Interviewer: The target is the beta subunit of toluate 1,2-dioxygenase from Pseudomonas putida: MTISYEAVRDFLYREARYLDDKQWESWLEMYAPDATFWMPAWDDRDQLTEDPQSQISLIWYGNRSGLEDRVFRIKTERSSATIPDTRTSHNISNLELLEQSDGVCKLRYNWHTMNYRYKTVDHFFGTNFCTLDTCGETPLITAKKVVLKNDYIRQVIDVYHV

The starting minibinder is: GPPVVIYEPPIYDEKGDIKKIRIPVKGPKNFNIMDLEIEASSIRTKKEGEYWVIILRPEKYIR

Computed backbone of the complex, before any changes:
Amino acid sequence: MTISYEAVRDFLYREARYLDDKQWESWLEMYAPDATFWMPAWDDRDQLTEDPQSQISLIWYGNRSGLEDRVFRIKTERSSATIPDTRTSHNISNLELLEQSDGVCKLRYNWHTMNYRYKTVDHFFGTNFCTLDTCGETPLITAKKVVLKNDYIRQVIDVYHV
Amino acid sequence: GPPVVIYEPPIYDEKGDIKKIRIPVKGPKNFNIMDLEIEASSIRTKKEGEYWVIILRPEKYIR
């Protein structure tokens, strides 16, 4: 039920690898079926969305089905000869375990993703807050909050950029 | 992405670029800004009366 700092780090590195290597099904399996995925938006006073139920977010998925839909779209677009593939490098740093009890681990980390497409490198960066169920032999993500600190991108952002 | 239904027409600037999008507060519950698939230099939100206003700003550094 208790997970080490190193095991959490390795878990997050594995998630980053699955995204970079386009191992979409393996990536989805890291999430519990009822996992939430939340990218709050910035308001005009430079404050983040606080409640995804009553405020607008960049992305709010109340369970894993939203991520599954994004993966389906990615795979459909990838089979099109007219849509170029993107290359990503996800970088994780400054992991902190915030609390851990009863098979639940809450943590935060900084992230930076480089994305190459159309001969241009775009950078996305921020801080993630993640809740893990650590009861099984491998952890499952039950909530991920993605704080995107560049409040814009020069092209459409998707789940594999963060 | 899936189609997004916008309740109000977008508000355009003098150059014809989208400046603001207004979504009723009591509108669709599953609205996500990223589903608009709009390129903007800045994406900010503001509550104005019964609307969530998505403010889009082109930056001169984008192009």
């Amino acid at each position: 039920m208790t997970i080490s700092y190193e095991a959490v780090r390795d878990f997050l590195y594995r998630e980053a690898r699955y995204l970079d290597d386009k191992q979409w099904e393996s990536w989805l399996e890291m999430y519990a079926p009822d996992a939430t995925f939340w990218m709050p938006a910035w308001d005009d006073r430079d404050q983040l969305t606080e409640d995804p139920q009553s405020q607008i977010s960049l992305i709010w998925y109340g369970n894993r089905s939203g991520l599954e839909d994004r993966v389906f779209r990615i795979k459909t677009e990838r089979s099109s000869a007219t849509i170029p593939d993107t290359r990503t490098s996800h970088n994780i740093s400054n992991l902190e375990l915030l609390e851990q009890s009863d098979g639940v681990c809450k943590l935060r980390y900084n992230w930076h993703t480089m994305n190459y497409r159309y001969k241009t490198v775009d950078h996305f960066f921020g801080t993630n807050f993640c809740t893990l169920d650590t009861c099984g032999e491998t952890p499952l993500i039950t909530a991920k909050k993605v704080v995107l600190k560049n409040d814009y991108i020069r092209q459409v952002i998707d789940v594999y950029h963060v | 992405g899936p189609p997004v239904v916008i309740y109000e027409p977008p508000i355009y600037d003098e150059k014809g670029d989208i400046k603001k999008i207004r979504i009723p507060v009591k509108g669709p519950k599953n609205f996500n800004i990223m589903d608009l698939e709009i390129e903007a230099s800045s994406i900010r939100t503001k509550k104005e009366g019964e609307y969530w206003v998505i403010i889009l700003r082109p930056e001169k550094y984008i192009r």

Where do they meet?

Designer: Binder residues 32–34 lie along target residues 56–60. The binder strand at 42–46 meets the target loops around W42 and D151, and acidic binder residues face target R70 and R73. None of these binders is made or assayed; structures and outcomes alike are computed.

Interviewer: With that design as the baseline, what does N32L+I33L+R44D do?

Designer: The mutant scores far below it. Its placement is too uncertain to read contacts from. Binder R44 originally forms salt bridges with target D46 and D151, so charge repulsion is plausible, though the substitutions cannot be separated.

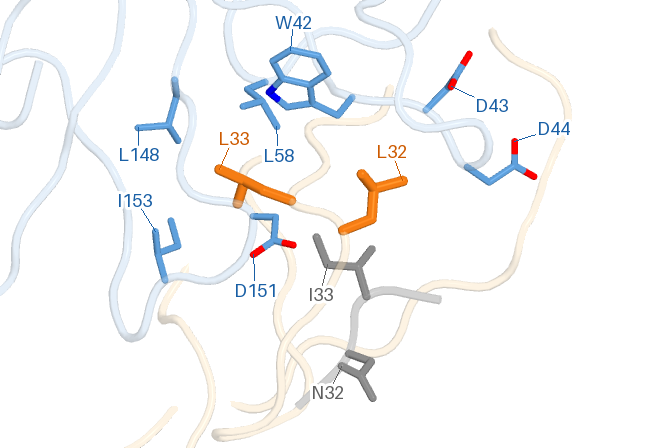
I33L and N32L near target L58 and I153, with the old binder overlaid on the new pose, old side chains gray, new ones orange and target residues blue. Each close-up shows one of several predicted models, with close polar atoms joined by dashes; the text follows the consensus of the predictions, so the two can differ.

Interviewer: And S41A+S42A+T45V?

Designer: Predicted affinity rises, making this the baseline. Binder A40 and A41 gain backbone hydrogen bonds to target R154 and I153, respectively. Binder A42 trades a hydrogen bond to target D151 for contact with Y152, while valine 45 loses threonine's hydroxyl bond but nestles against target A41, D43 and I56. The extended backbone pairing may be what helps.

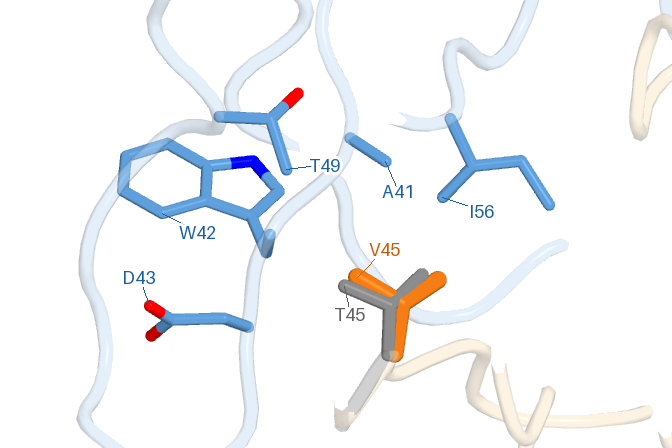
T45V beside target A41, W42, D43 and I56.

Interviewer: What about A42Y+V45T+W52N?

Designer: It ranks far better and becomes the baseline. The tyrosine lies against target D151 and Y152, the restored threonine hydrogen-bonds to target W42's backbone, and the asparagine bonds to target S54's backbone. Binder V25 and P28 also gain contacts along target S54–I56. Any of these could contribute.

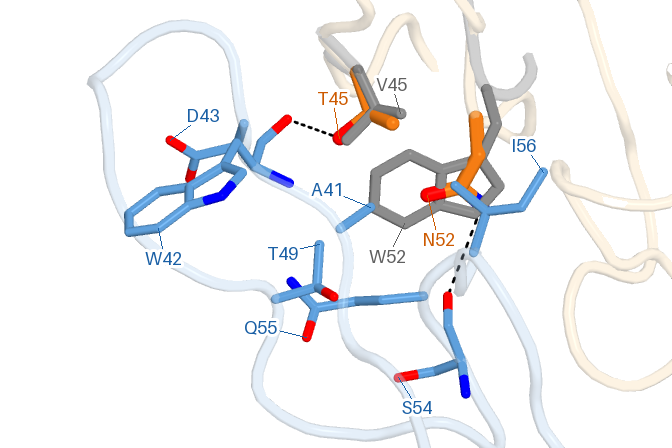
V45T and W52N with target W42, S54, Q55 and I56.

Interviewer: How does N32K+I33L+E37N fare?

Designer: It is a much poorer predicted binder. Lysine loses asparagine's hydrogen bond to target W60's backbone, leucine loses the backbone pairing with target S57, and binder residue 37 leaves target V156. The loop seems to fit less closely along the target strand.

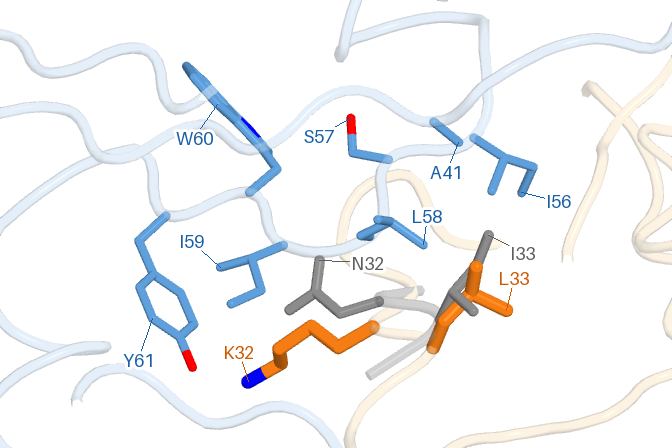
I33L and N32K along target I56–Y61.

Interviewer: What happens with V4I+A40D+N52W?

Designer: Predicted affinity falls. Binder residue 4 makes no lasting target contact either way, and the aspartate adds a hydrogen bond to target Y152. Tryptophan reaches target Q55 but gives up the bond to S54, and binder V25 and P28 lose their recent contacts, which may outweigh the gains.

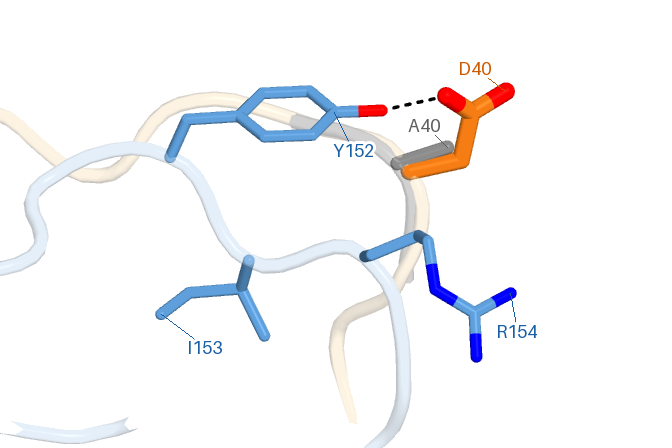
A40D beside target Y152, I153 and R154.

Interviewer: And P28L+E39Y+A40D?

Designer: This ranks worse. Leucine and tyrosine touch the same target residues as their predecessors, and aspartate adds contact with target Y152. Binder V25, K29 and M34 lose contacts while others appear, so the cause is unclear.

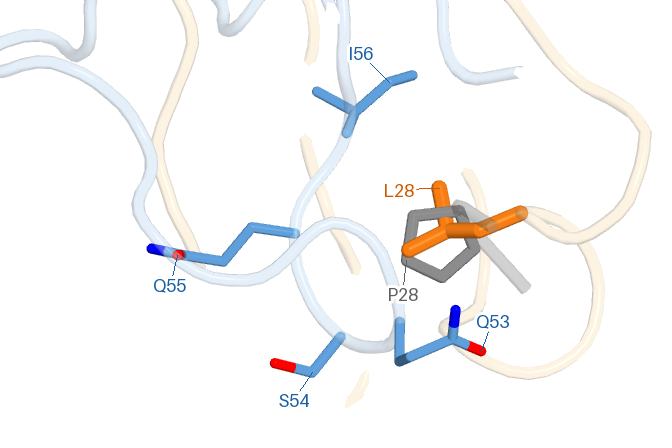
P28L against target Q53–I56.

Interviewer: What does M34Y+E39D+I43H give?

Designer: A steep fall in predicted affinity. Binder M34 pairs with target L58's backbone and rests against L58 and I59; tyrosine abandons these for target I153 and V156. The shorter aspartate loses target Q155 and V156, while histidine keeps isoleucine's contacts and adds target L58. Flexible methionine may suit this hydrophobic patch better than a rigid ring.

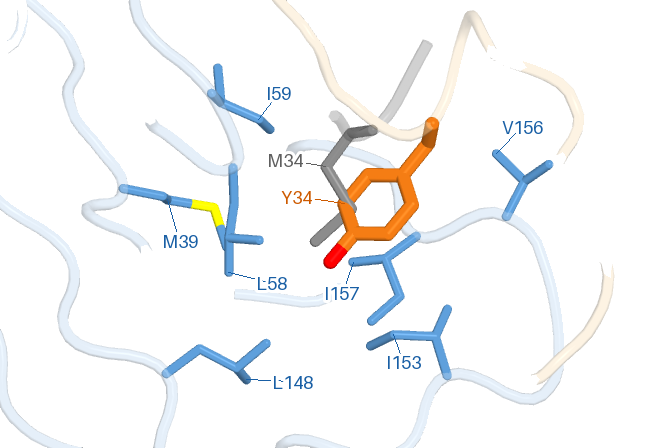
M34Y among target L58, I59, I153, V156 and I157.

Interviewer: How about E39P+A40R+N52W?

Designer: It scores far below the baseline. Proline loses target Q155 and V156, and binder residue 40 loses its backbone bonds to target I153 and R154. Tryptophan keeps the bond to target S54 here. Proline's constrained backbone may distort the loop, and arginine puts a positive charge beside target R154.

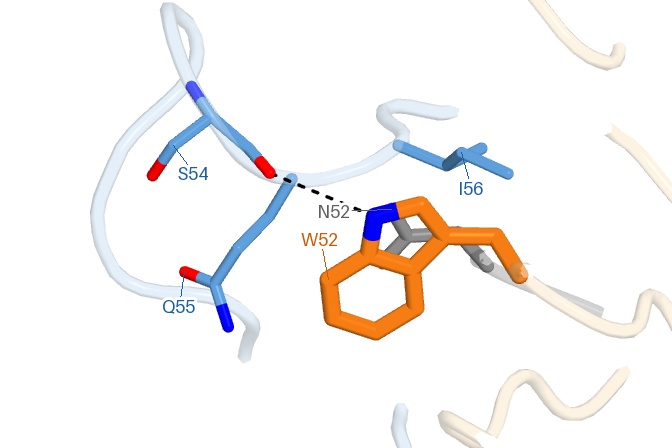
N52W beside target S54, Q55 and I56.

Interviewer: And I33L+Y42L+R44Y+T45W?

Designer: That mutant ranks far worse. Neutral tyrosine cannot keep arginine's salt bridges to target D46 and D151, and binder L33 retains only the backbone bond to target L58. Binder L42 preserves its position's contacts, and W45 touches more of the target. The losses at 33 and 44 are the likelier causes.

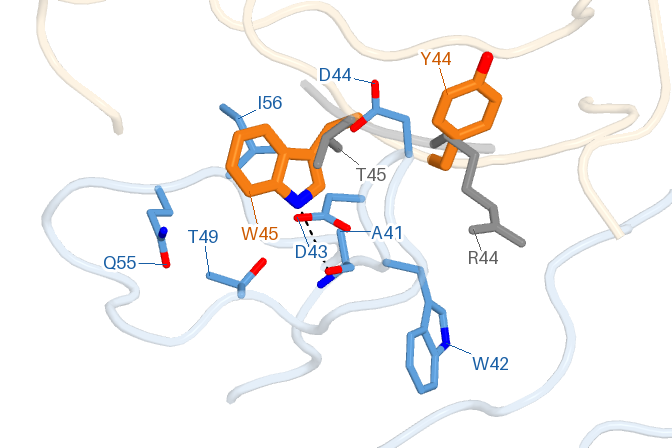
T45W and R44Y near target A41–D44, Q55 and I56.

Interviewer: What comes of G27N+A40D+Y42S+N52W?

Designer: It is a better predicted binder, and all four substitutions enter the baseline. Tryptophan exchanges the bond to target S54 for a broad contact across T49, Q55 and I56. Binder D40 keeps its backbone bonds, S42 only grazes the target, and N27 has no stable contact. A40D+N52W ranks worse alongside V4I, so the accompanying substitutions matter, in a way the contacts do not explain.

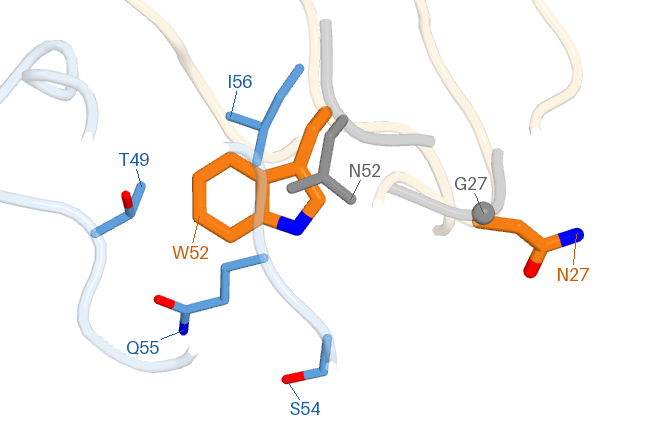
N52W and G27N with target T49, S54, Q55 and I56.

Interviewer: From there, what does P24K+P28A+I33A+D40N do?

Designer: Predicted affinity drops. Binder A33 keeps the backbone pairing but loses isoleucine's packing against target I56 and S57. Binder positions 28 and 40 hold their contacts, and 24 stays off the interface. This suggests that side-chain bulk matters at 33.

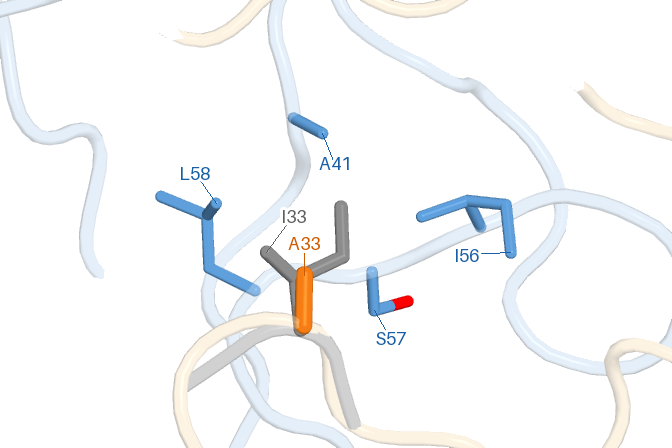
I33A beside target I56, S57 and L58.

Interviewer: And K29S+E39V+D40S?

Designer: It ranks about level, so the baseline stays. Binder S29 still touches target Q53, though without the hydrogen bond, V39 still meets target Q155, and S40 keeps the backbone bonds. These charged binder side chains appear dispensable, at least together.

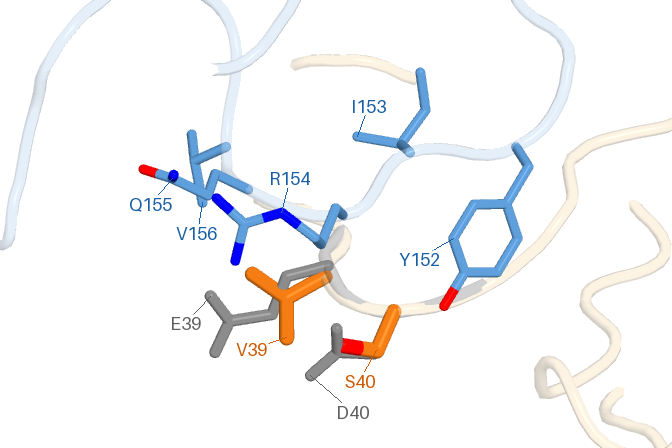
D40S and E39V along target Y152–V156.

Interviewer: Where does N32H+A41W+S42V land?

Designer: It scores slightly below the baseline. Histidine keeps the bond to target W60 and adds contact with Y61, tryptophan keeps the backbone bond to target I153, and valine settles against target D151 and Y152. Binder I62 loses target Y152, but the contacts offer no clear explanation.

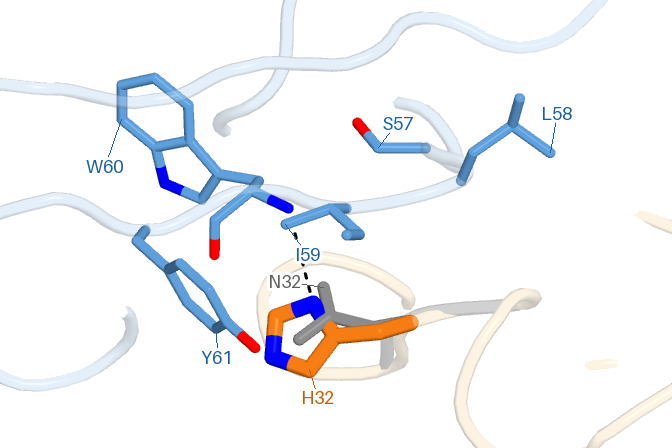
N32H beside target I59, W60 and Y61.

Interviewer: What about K29H+E37Y+K46R+W52Y?

Designer: Predicted affinity is essentially unchanged, and the baseline is kept. Arginine gains a salt bridge to target D44, while histidine loses the hydrogen bond to target Q53 and binder Y52 no longer reaches target T49. Binder Y37 still touches target V156. Gains and losses may cancel.

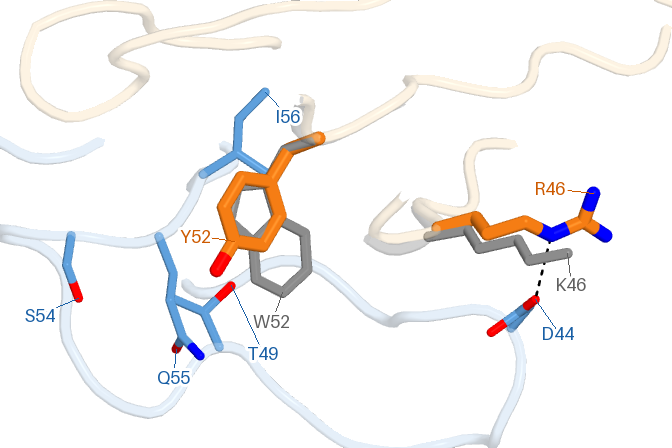
W52Y and K46R with target D44, T49, Q55 and I56.

Interviewer: How does P28V+D40R+I62A compare?

Designer: It is a poorer predicted binder. Arginine keeps the backbone bonds but sits close to the positive charge of target R154, and alanine loses isoleucine's contact with target Y152. Either could hurt, despite valine's added contact with target S54.

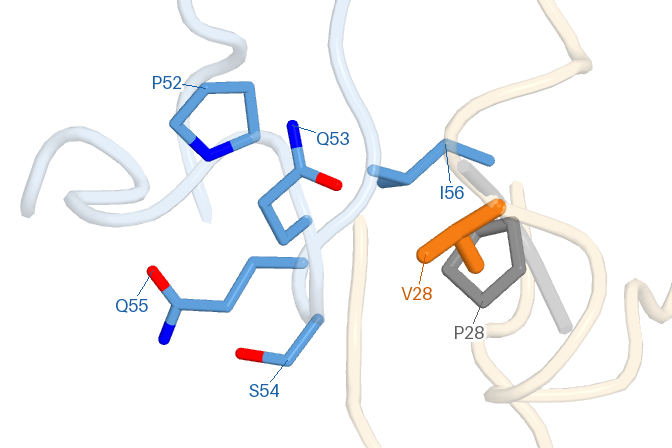
P28V against target P52–I56.

Interviewer: And I33Y+I43L+R44Y?

Designer: It ranks far worse. No reliable pose emerges, so only the old contacts offer clues. The mutant removes the charge that pairs with target D46 and D151, and reshapes side chains that fit against target I56–L58 and I153.

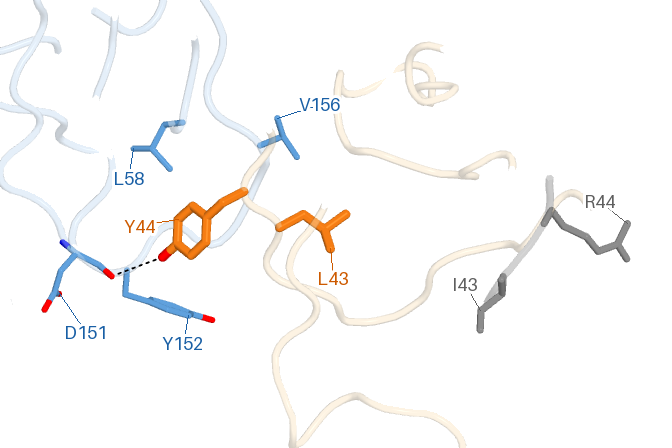
R44Y and I43L with target L58, D151, Y152 and V156, the old binder overlaid on the new pose.

Interviewer: What does A41L+I43R+W52N do?

Designer: Predicted affinity falls. Leucine loses the backbone bond to target I153, and asparagine keeps target I56 but not T49 or Q55. Arginine retains the backbone bond to target D151, yet brings a charge to hydrophobic L58 and I153, probably a poor match.

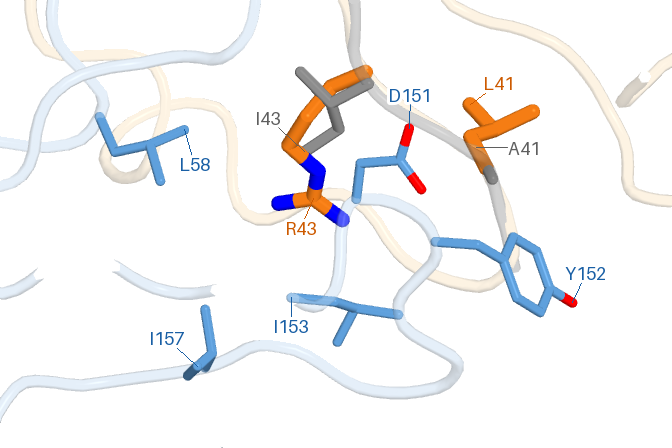
I43R and A41L near target L58, D151, Y152 and I153.

Interviewer: And P28A+A41F+I43V+T45V?

Designer: This scores below the baseline. Binder positions 28 and 41 keep their contacts, but the shorter V43 no longer reaches target I153, and binder V45 lacks the hydroxyl that bonds to target W42. T45V also appears in an improved mutant, so valine there is not necessarily to blame.

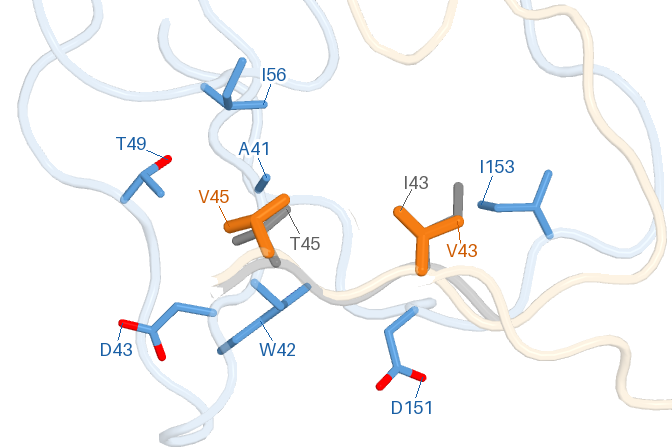
T45V and I43V with target W42, I56, D151 and I153.

Interviewer: Which design ranks best overall?

Designer: The one produced by G27N+A40D+Y42S+N52W: GPPVVIYEPPIYDEKGDIKKIRIPVKNPKNFNIMDLEIEDASIRTKKEGEYWVIILRPEKYIR

It ranks far better than the start, with a confidently predicted interface. Because binder positions 42, 45 and 52 return to their original residues, the net change is just G27N+A40D+S41A.

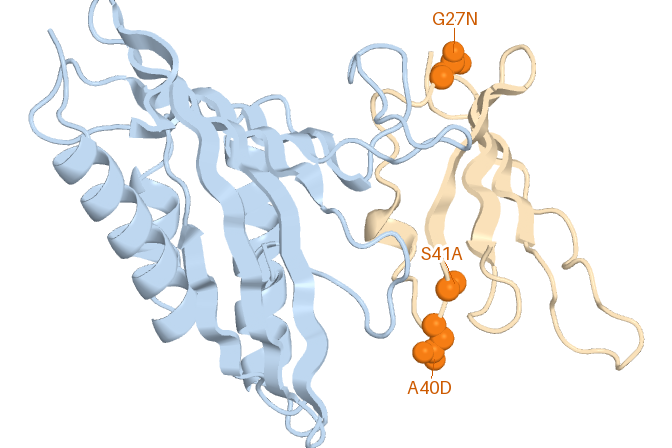
The final complex, with the target pale blue, the binder pale orange and side chains that differ from the start as orange spheres.

Interviewer: So what does this target want from a binder?

Designer: The predictions favor backbone pairing: binder 33–34 with target S57 and L58, binder 40, 41 and 43 with the target's D151–R154 loop, and binder 45 with target W42 and D44. Around that, they favor isoleucine at binder 33 and 43 and methionine at 34, covering the target's hydrophobic I56, L58, I59 and I153. Binder R44 supplies the positive charge for target D46 and D151, while binder N32 and T45 offer compact polar groups to the target backbone. The best design also keeps proline at 28, a small alanine at 41 and tryptophan at 52, although the preference at 52 depends on the other substitutions.

Mutants rank worse when they remove binder R44, reshape 33, 34 or 43, enlarge 41, or put arginine at 40 beside target R154. Binder positions 29, 37, 39 and 46 tolerate some replacements. Since every mutant combines substitutions, each of these preferences remains an inference.